User: The target is phenol hydroxylase P5 protein from Bacillota, possibly a single domain of it.

Target sequence: MTIKVNFKKSDKIVEVFSGRSLLSIARESNVFIPSPCGGNARCGGCRVKILEGNDLEDISAEEYLRLKDEEIEKGFRLACSYIVKEDIEVEV

Starting nanobody, numbered sequentially: QVQLQESGGGLVQPGGSLRLSCAASGSISIIQNMGWYRQAPGKQREPVAISTHDGSTEYAEPVKGRFTISRDNAQNKVYLQMNSLKPEDTAVYYCWLENGEVADVSWGQGTQVTVSS

Predicted structure:
Amino acid sequence: MTIKVNFKKSDKIVEVFSGRSLLSIARESNVFIPSPCGGNARCGGCRVKILEGNDLEDISAEEYLRLKDEEIEKGFRLACSYIVKEDIEVEV
Amino acid sequence: QVQLQESGGGLVQPGGSLRLSCAASGSISIIQNMGWYRQAPGKQREPVAISTHDGSTEYAEPVKGRFTISRDNAQNKVYLQMNSLKPEDTAVYYCWLENGEVADVSWGQGTQVTVSS
């Protein structure tokens, strides 16, 4: 199944297969997301804001360790840990 | 670094078949997904087919039932069998590989497929 990711600040909408990490999709789309630890979810440096379509049922343990409850409520996620299953709009 | 090389493209009449091949070489750590994208002139690159690490395959709607992806993990190759080709399948087809552990993506140089009467 394919889904669409809208990188709002880059004005890029890309169609990709579902079930891939947001960081991987950004890299294939030439959209820069900081990844100081190389995408291993150890540092929280791949923080992005999901504006639409945030999948709140699959927040990873690493995200709970790296993001404050307030940040999660505001839509912040870790791109390297976010698996895209449905259409989303993202602010980087 | 992973290097990807496509082959098998060409000119074919509508209703014809082609088989694309892609060989991966270089510093290959963990291959999660392999697949094919295509880009027609003046259009955005779009997904075609994916073979996931668990052996599953998925296809974009325009090619379902006509295209078949397969992979040879021993030789680090992926194939795309394209049947019942239509003019709208005309594009540069790119082999693609993802290392899911570190979200690293590699692309081939592309191979031209032209479907024309």
């Amino acid at each position: 199944m394919t889904i669409k990711v809208n990188f709002k600040k880059s004005d890029k909408i890309v169609e990709v297969f579902s079930g891939r990490s947001l960081l991987s999709i950004a890299r294939e789309s030439n959209v820069f997301i900081p990844s100081p630890c190389g995408g291993n979810a150890r540092c929280g440096g791949c923080r992005v804001k999901i504006l639409e379509g945030n999948d709140l049922e699959d927040i990873s343990a690493e995200e709970y360790l790296r993001l404050k409850d307030e940040e999660i409520e505001k839509g912040f996620r870790l791109a390297c840990s976010y698996i895209v299953k449905e259409d989303i709009e993202v602010e980087v | 670094q992973v290097q990807l090389q496509e082959s098998g493209g060409g000119l074919v009449q509508p209703g014809g078949s082609l088989r694309l091949s892609c060989a991966a070489s270089g510093s290959i750590s963990i291959i999660q997904n392999m697949g094919w994208y295509r880009q027609a002139p003046g259009k955005q690159r779009e997904p075609v087919a994916i073979s996931t690490h668990d052996g599953s395959t998925e296809y974009a709607e325009p090619v379902k039932g006509r295209f078949t992806i397969s992979r040879d993990n021993a030789q680090n190759k992926v194939y795309l069998q394209m049947n019942s080709l239509k003019p709208e399948d005309t594009a540069v087809y790119y082999c693609w590989l993802e290392n899911g552990e570190v979200a690293d993506v590699s692309w081939g140089q592309g191979t031209q497929v032209t479907v024309s009467s």

Advisor: All structures and binding outcomes here are computational estimates, and none has been measured.

User: The nanobody's V105, in CDR3, rests against target S24 and E28. What does V105Q do?

Advisor: Predicted binding is reduced, and the model cannot place the nanobody reliably. A longer, polar side chain may suit this spot less than compact valine.

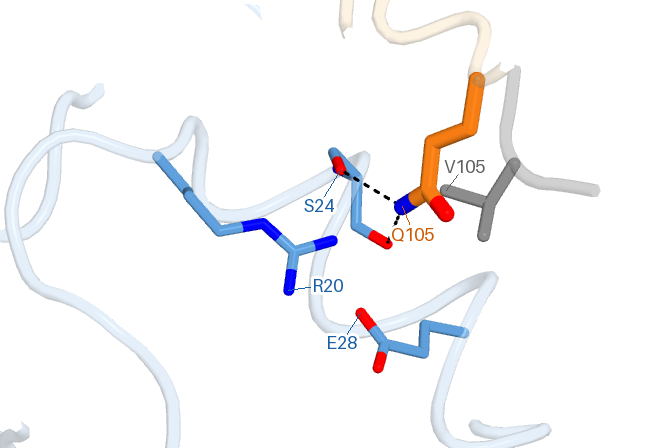
V105Q near target R20, S24 and E28, with the old side chain gray, the new one orange and target residues blue. In every panel, a dashed line is a polar contact in that particular model; the text follows the consensus of the predictions, so the two can differ.

User: What about E101D/A103S? In CDR3, E101 grazes target N40, while A103 sits against L23 and S24 and hydrogen-bonds through its backbone to R27.

Advisor: The candidate ranks lower, with an uncertain binding position. Serine may be a poor partner for the target's nonpolar L23, but neither replacement is isolated.

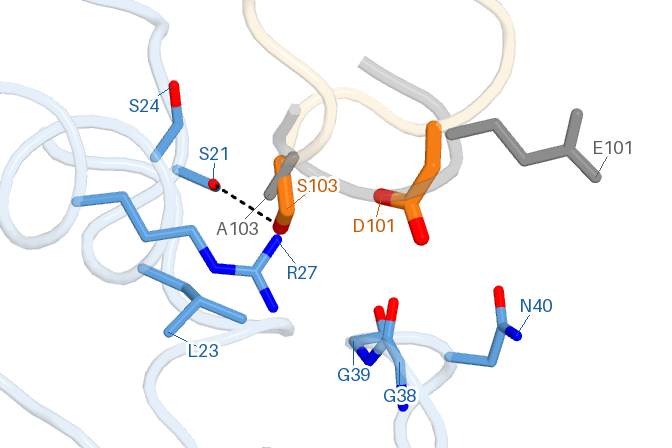
E101D/A103S with target S21, L23, S24, R27 and G38 to N40.

User: I50P/E98R/E101D also alters I50, a CDR2 residue lying against target F17, and E98, which forms a CDR3 salt bridge to target R20 and a hydrogen bond to S24. How does it fare?

Advisor: The modelled interface deteriorates, leaving no dependable arrangement. Arginine would put a positive charge beside target R20, and proline could distort the nanobody's strand. Either might be responsible.

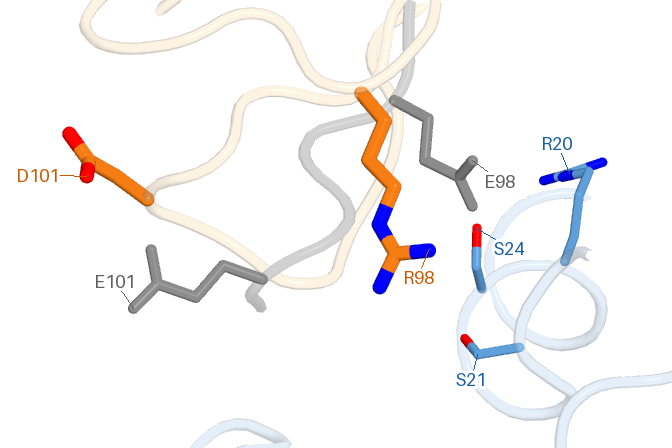
E98R/E101D overlaid on the reference pose, with target R20, S21 and S24.

User: Y59L/E98D keeps the acid facing target R20 and changes a CDR2 tyrosine that only brushes F17. What happens?

Advisor: Predicted affinity is lower, and the placement is doubtful. Aspartate has less reach than glutamate, though its effect cannot be separated from that of Y59L.

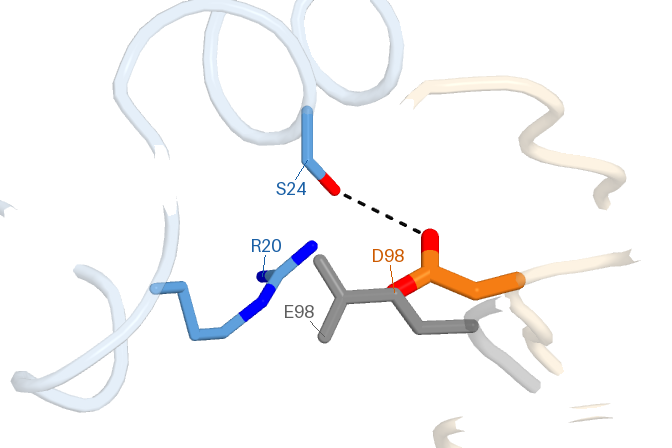
E98D with target R20 and S24.

User: And I50L alone, at the contact with target F17?

Advisor: It is inferior by the score, with no trustworthy pose. Leucine is similar in size and hydrophobicity, so isoleucine's branching pattern probably matters, either against the ring or within the nanobody.

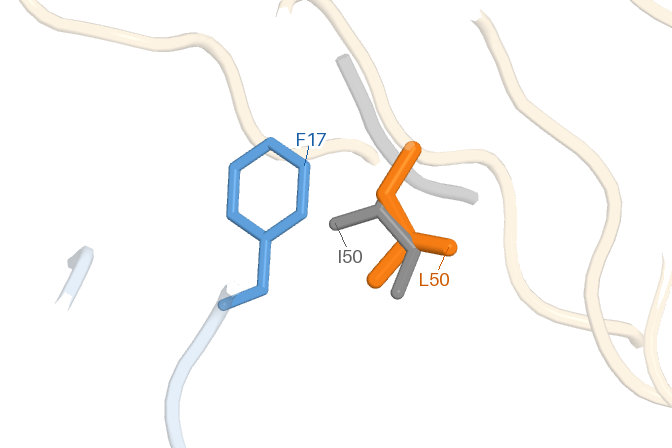
I50L beside target F17.

User: E98T/V102P changes the partner of target R20, along with a CDR3 valine whose backbone hydrogen-bonds to target R27. What is the result?

Advisor: Predicted binding drops, and the docking becomes uncertain. Threonine cannot form the salt bridge, and proline restricts the loop's backbone, so both are plausible causes.

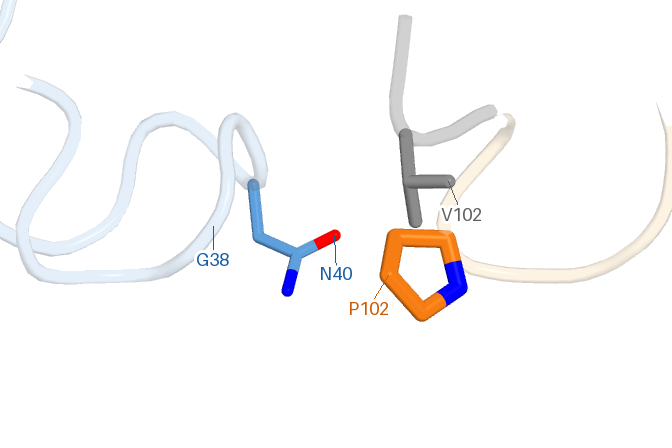
V102P overlaid on the reference pose, with target G38 and N40.

User: What if E98D, facing target R20 and S24, is paired with A103F, next to L23 and S24?

Advisor: Predicted binding is essentially unchanged, so the starting design remains the reference. D98 keeps the salt bridge to R20 but loses the hydrogen bond to S24. F103 lies against target S21, L23, G39 and C80 and retains the backbone bond to R27. There appears to be room for a ring, whose packing may offset the lost bond.

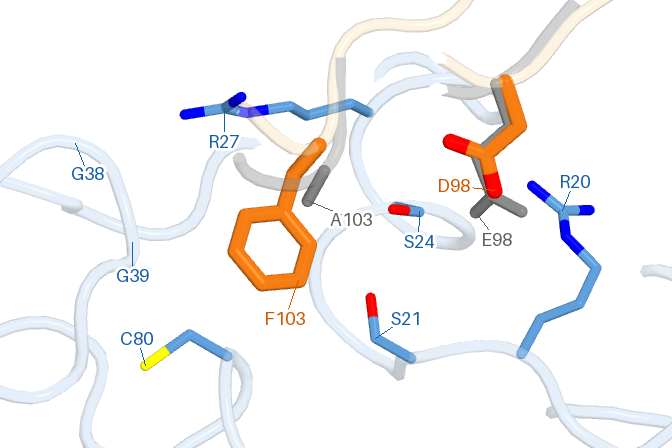
E98D/A103F with target R20, S21, S24, R27, G38, G39 and C80.

User: In CDR2, E58 hydrogen-bonds to the backbone of target M1 and leans on F17. How does E58K/A103F/V105I do, with its other replacements around target L23, S24 and E28?

Advisor: It ranks about level with the reference and is not kept. K58 still leans on F17 but hydrogen-bonds to target S18 instead. F103 meets S21, L23 and S24 without the backbone bond to R27, and I105 keeps only the E28 contact. Gains and losses may cancel.

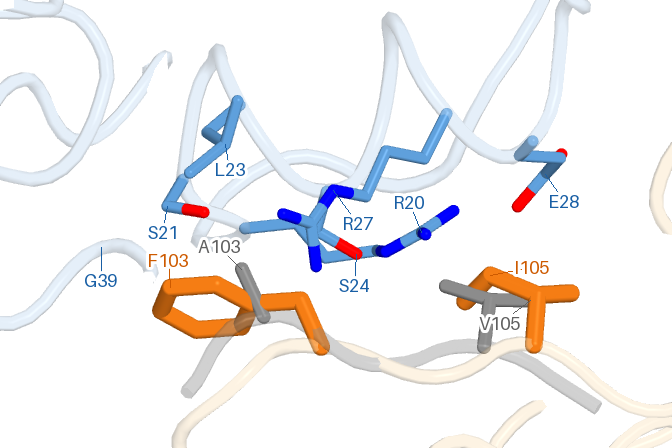
A103F/V105I with target R20, S21, L23, S24, R27, E28 and G39.

User: E58G/V102Y/A103F changes the residue by target M1 and F17, plus both residues whose backbones bond to R27. Where does it rank?

Advisor: Lower, and its binding position is unresolved. Since F103 is tolerated in other combinations, the missing side chain at 58 or the bulk at 102 seems the likelier cause.

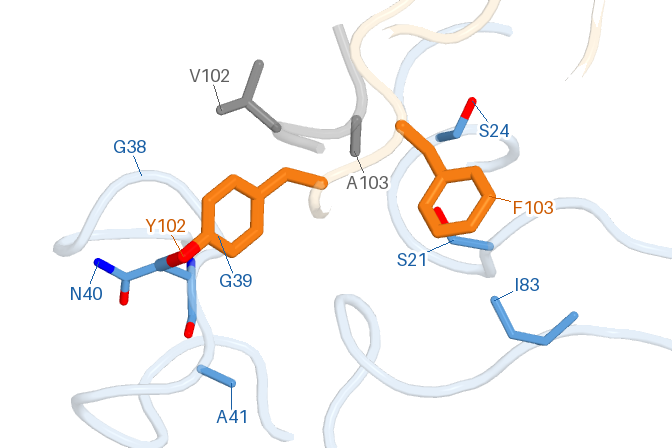
V102Y/A103F with target S21, S24, G38 to A41 and I83.

User: What does V105H do to the contact with target S24 and E28?

Advisor: The modelled interface deteriorates and no clear pose emerges. Together with the glutamine and isoleucine results, this suggests a preference for a branched, nonpolar side chain.

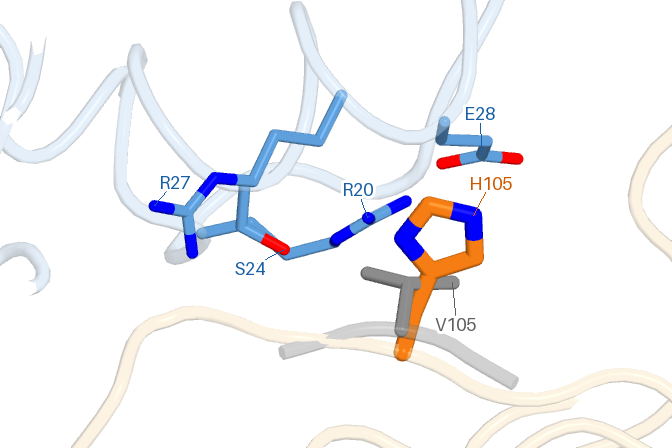
V105H with target R20, S24, R27 and E28.

User: And E58G by itself, where glutamate meets target M1 and F17?

Advisor: Predicted affinity falls, with the placement again unreliable. Glycine offers neither side-chain packing nor a side-chain hydrogen bond. Lysine offers both and is tolerated in combination, so reach may matter more than charge.

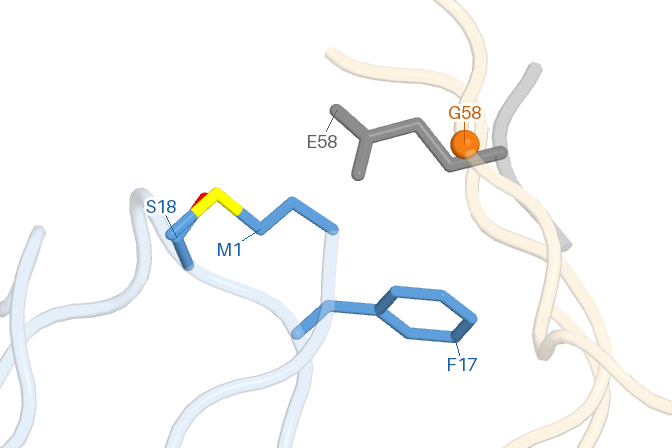
E58G with target M1, F17 and S18.

User: How about A103H, at the alanine against target L23 and S24?

Advisor: Predicted binding is improved, and this candidate becomes the reference. H103 keeps those contacts and the backbone bond to R27, extends to target G39 and C80, and adds hydrogen bonds to S21 and the G39 backbone. Histidine probably fills the space much as phenylalanine does, while its ring nitrogens also satisfy nearby polar groups.

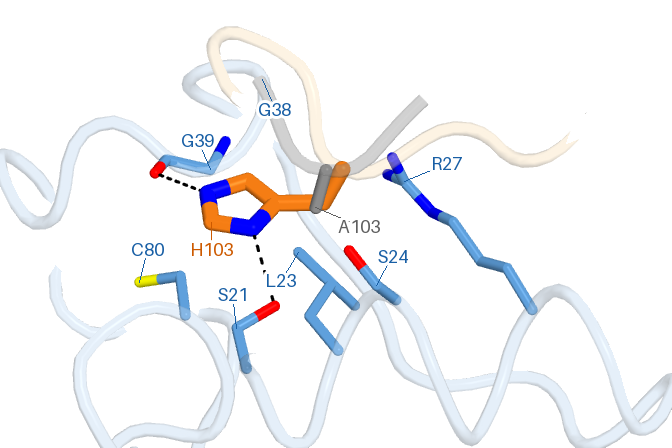
A103H with target S21, L23, S24, R27, G38, G39 and C80.

User: E101I/H103F replaces that histidine and the glutamate skimming target N40. What follows?

Advisor: The candidate ranks far lower and has no credible pose. Phenylalanine cannot make the ring's hydrogen bonds to target S21 and G39. However, earlier F103 candidates can still dock, so E101I may contribute too.

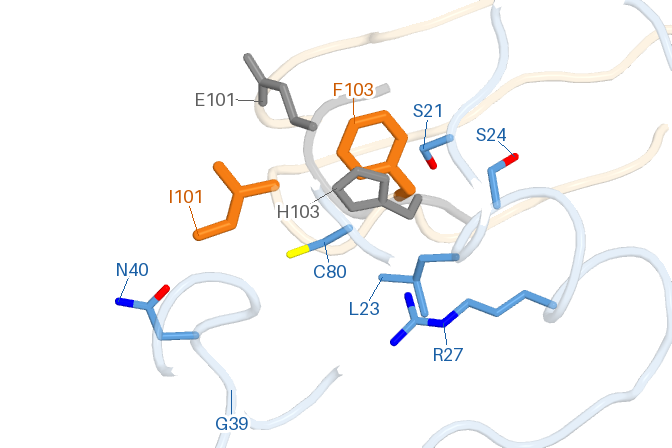
E101I/H103F with target S21, L23, S24, R27, G39, N40 and C80.

User: What about Y59E/V102R? Y59 hardly meets target F17, and V102 bonds to R27 through its backbone.

Advisor: It is superior by the score and takes over as the reference, with H103 retained. E59 remains marginal to F17, and R102 keeps the same backbone bond. The contacts do not explain the gain or show which replacement supplies it.

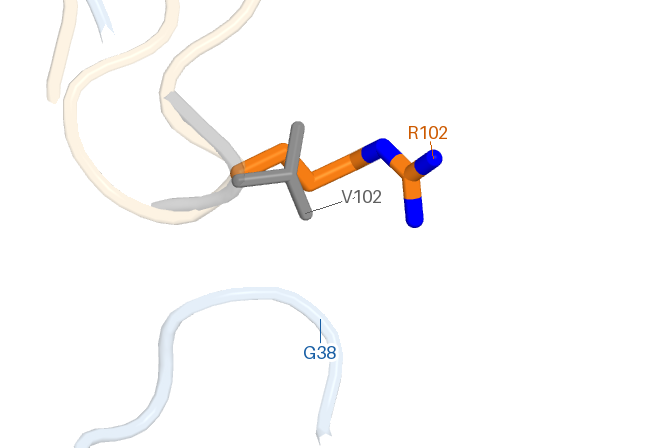
V102R near target G38.

User: In CDR3, W96 lies against target R20 and hydrogen-bonds to E28, while D104 lightly touches S24 and R27. How does W96Y/H103Q/D104W do, also replacing the histidine by target S21 and G39?

Advisor: Predicted binding is sharply reduced, and the nanobody has no settled position. Losing the tryptophan and histidine rings may disrupt both their packing and their hydrogen bonds, while W104 adds bulk. The individual effects are unknown.

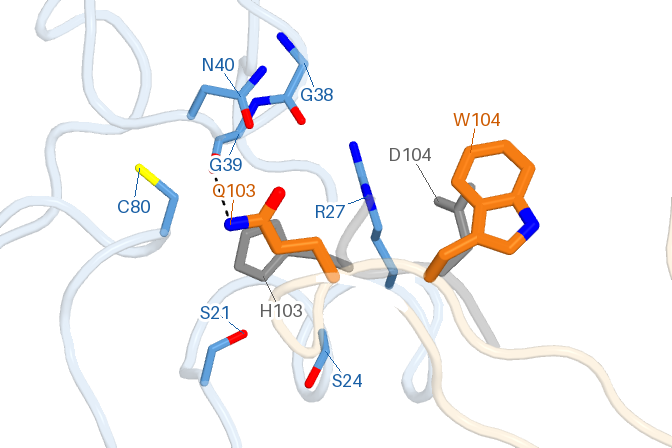
H103Q/D104W with target S21, S24, R27, G38 to N40 and C80.

User: N33H/T52Y/G100V changes a residue in each CDR, none in steady contact with the target. Does it matter?

Advisor: The modelled interface improves, and all three replacements enter the reference. Y52 hydrogen-bonds to the backbone of target S18, H33 grazes G19 and R20, and V100 makes no lasting contact. Elsewhere, the nanobody's P47 regains contact with target T2, and E98 loses its packing against R20 while keeping the salt bridge. Tyrosine's reach may help, but no replacement can be credited alone.

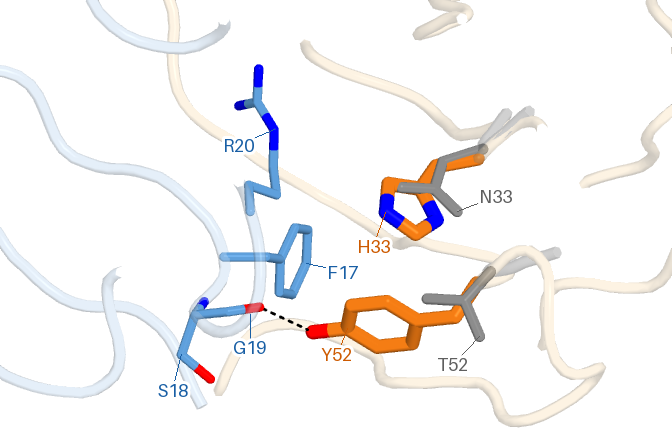
N33H/T52Y with target F17, S18, G19 and R20.

User: In this reference, D104 forms a salt bridge with target R27. What does D104A do?

Advisor: Predicted affinity holds about steady, and the reference stays. A104 has no persistent target contact, so the bridge seems to add little, perhaps because water competes for both charges.

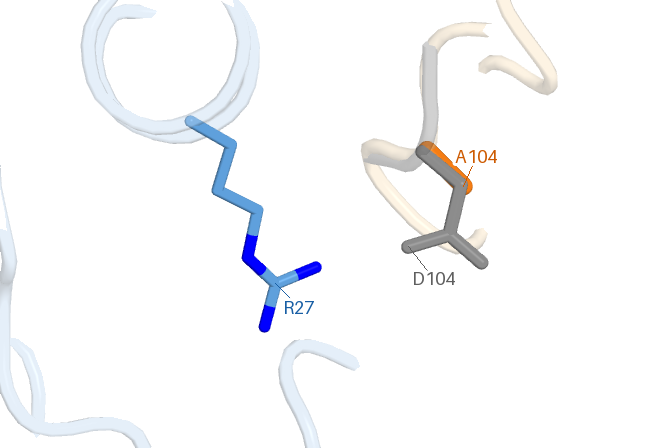
D104A beside target R27.

User: And Y52F/E101Y/D104Q? Y52 bonds to the backbone of target S18, E101 brushes G38 to N40, and D104 pairs with R27.

Advisor: It ranks about the same and is not adopted. F52 trades the hydrogen bond for packing against target G19, Y101 and Q104 touch the target only lightly, and the nanobody's I50 gains contact with R20. The hydroxyl at 52 thus looks dispensable, at least in this combination.

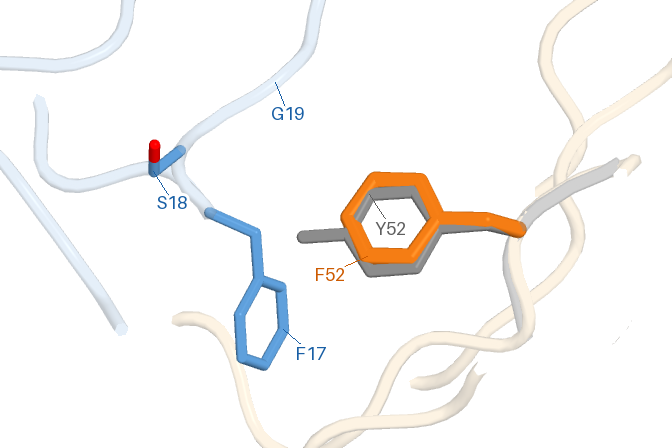
Y52F with target F17, S18 and G19.

User: Which design is best overall, and what does this target want from a binder?

Advisor: The best carries N33H/T52Y/Y59E/G100V/V102R/A103H. It ranks far above the start, with a confidently predicted interface.

Final sequence: QVQLQESGGGLVQPGGSLRLSCAASGSISIIQHMGWYRQAPGKQREPVAISYHDGSTEEAEPVKGRFTISRDNAQNKVYLQMNSLKPEDTAVYYCWLENVERHDVSWGQGTQVTVSS

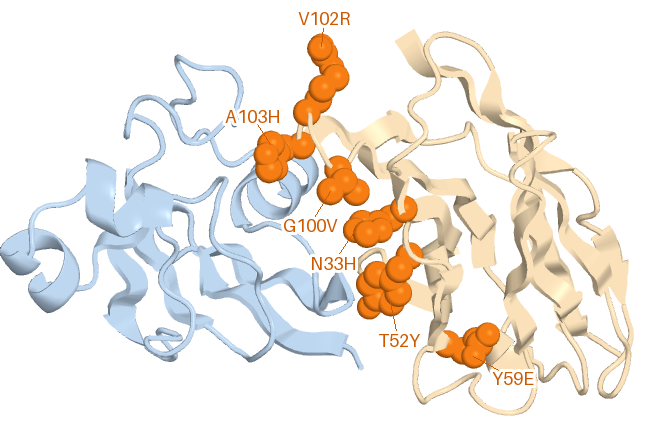
The whole final complex, with the target pale blue, the nanobody pale orange and side chains that differ from the start as orange spheres.

The predictions favor a ring that can hydrogen-bond at nanobody position 103, reaching target S21 and G39. H103 is the only gain traced to a single replacement. Around the target's helix, they favor an acid at 98 facing R20 and a branched, nonpolar residue at 105 against E28, with W96 retained between those target residues. At target F17, they favor isoleucine at 50 and a long polar side chain at 58, while an aromatic at 52 may help near S18 and G19.

The framework also carries the modelled interface, although it is never varied: Y37 bonds to target R20 and E28, Q44 bonds to the I13 backbone, P47 covers T2 and E15 to F17, and W107 rests on E28. The charge at 104 appears optional.

The clearest things to avoid are leucine at 50, glycine at 58, and glutamine or histidine at 105, each of which lowers predicted binding alone. Prolines at 50 or 102 and loss of the acid at 98 also look unfavorable, though that evidence comes only from combined replacements.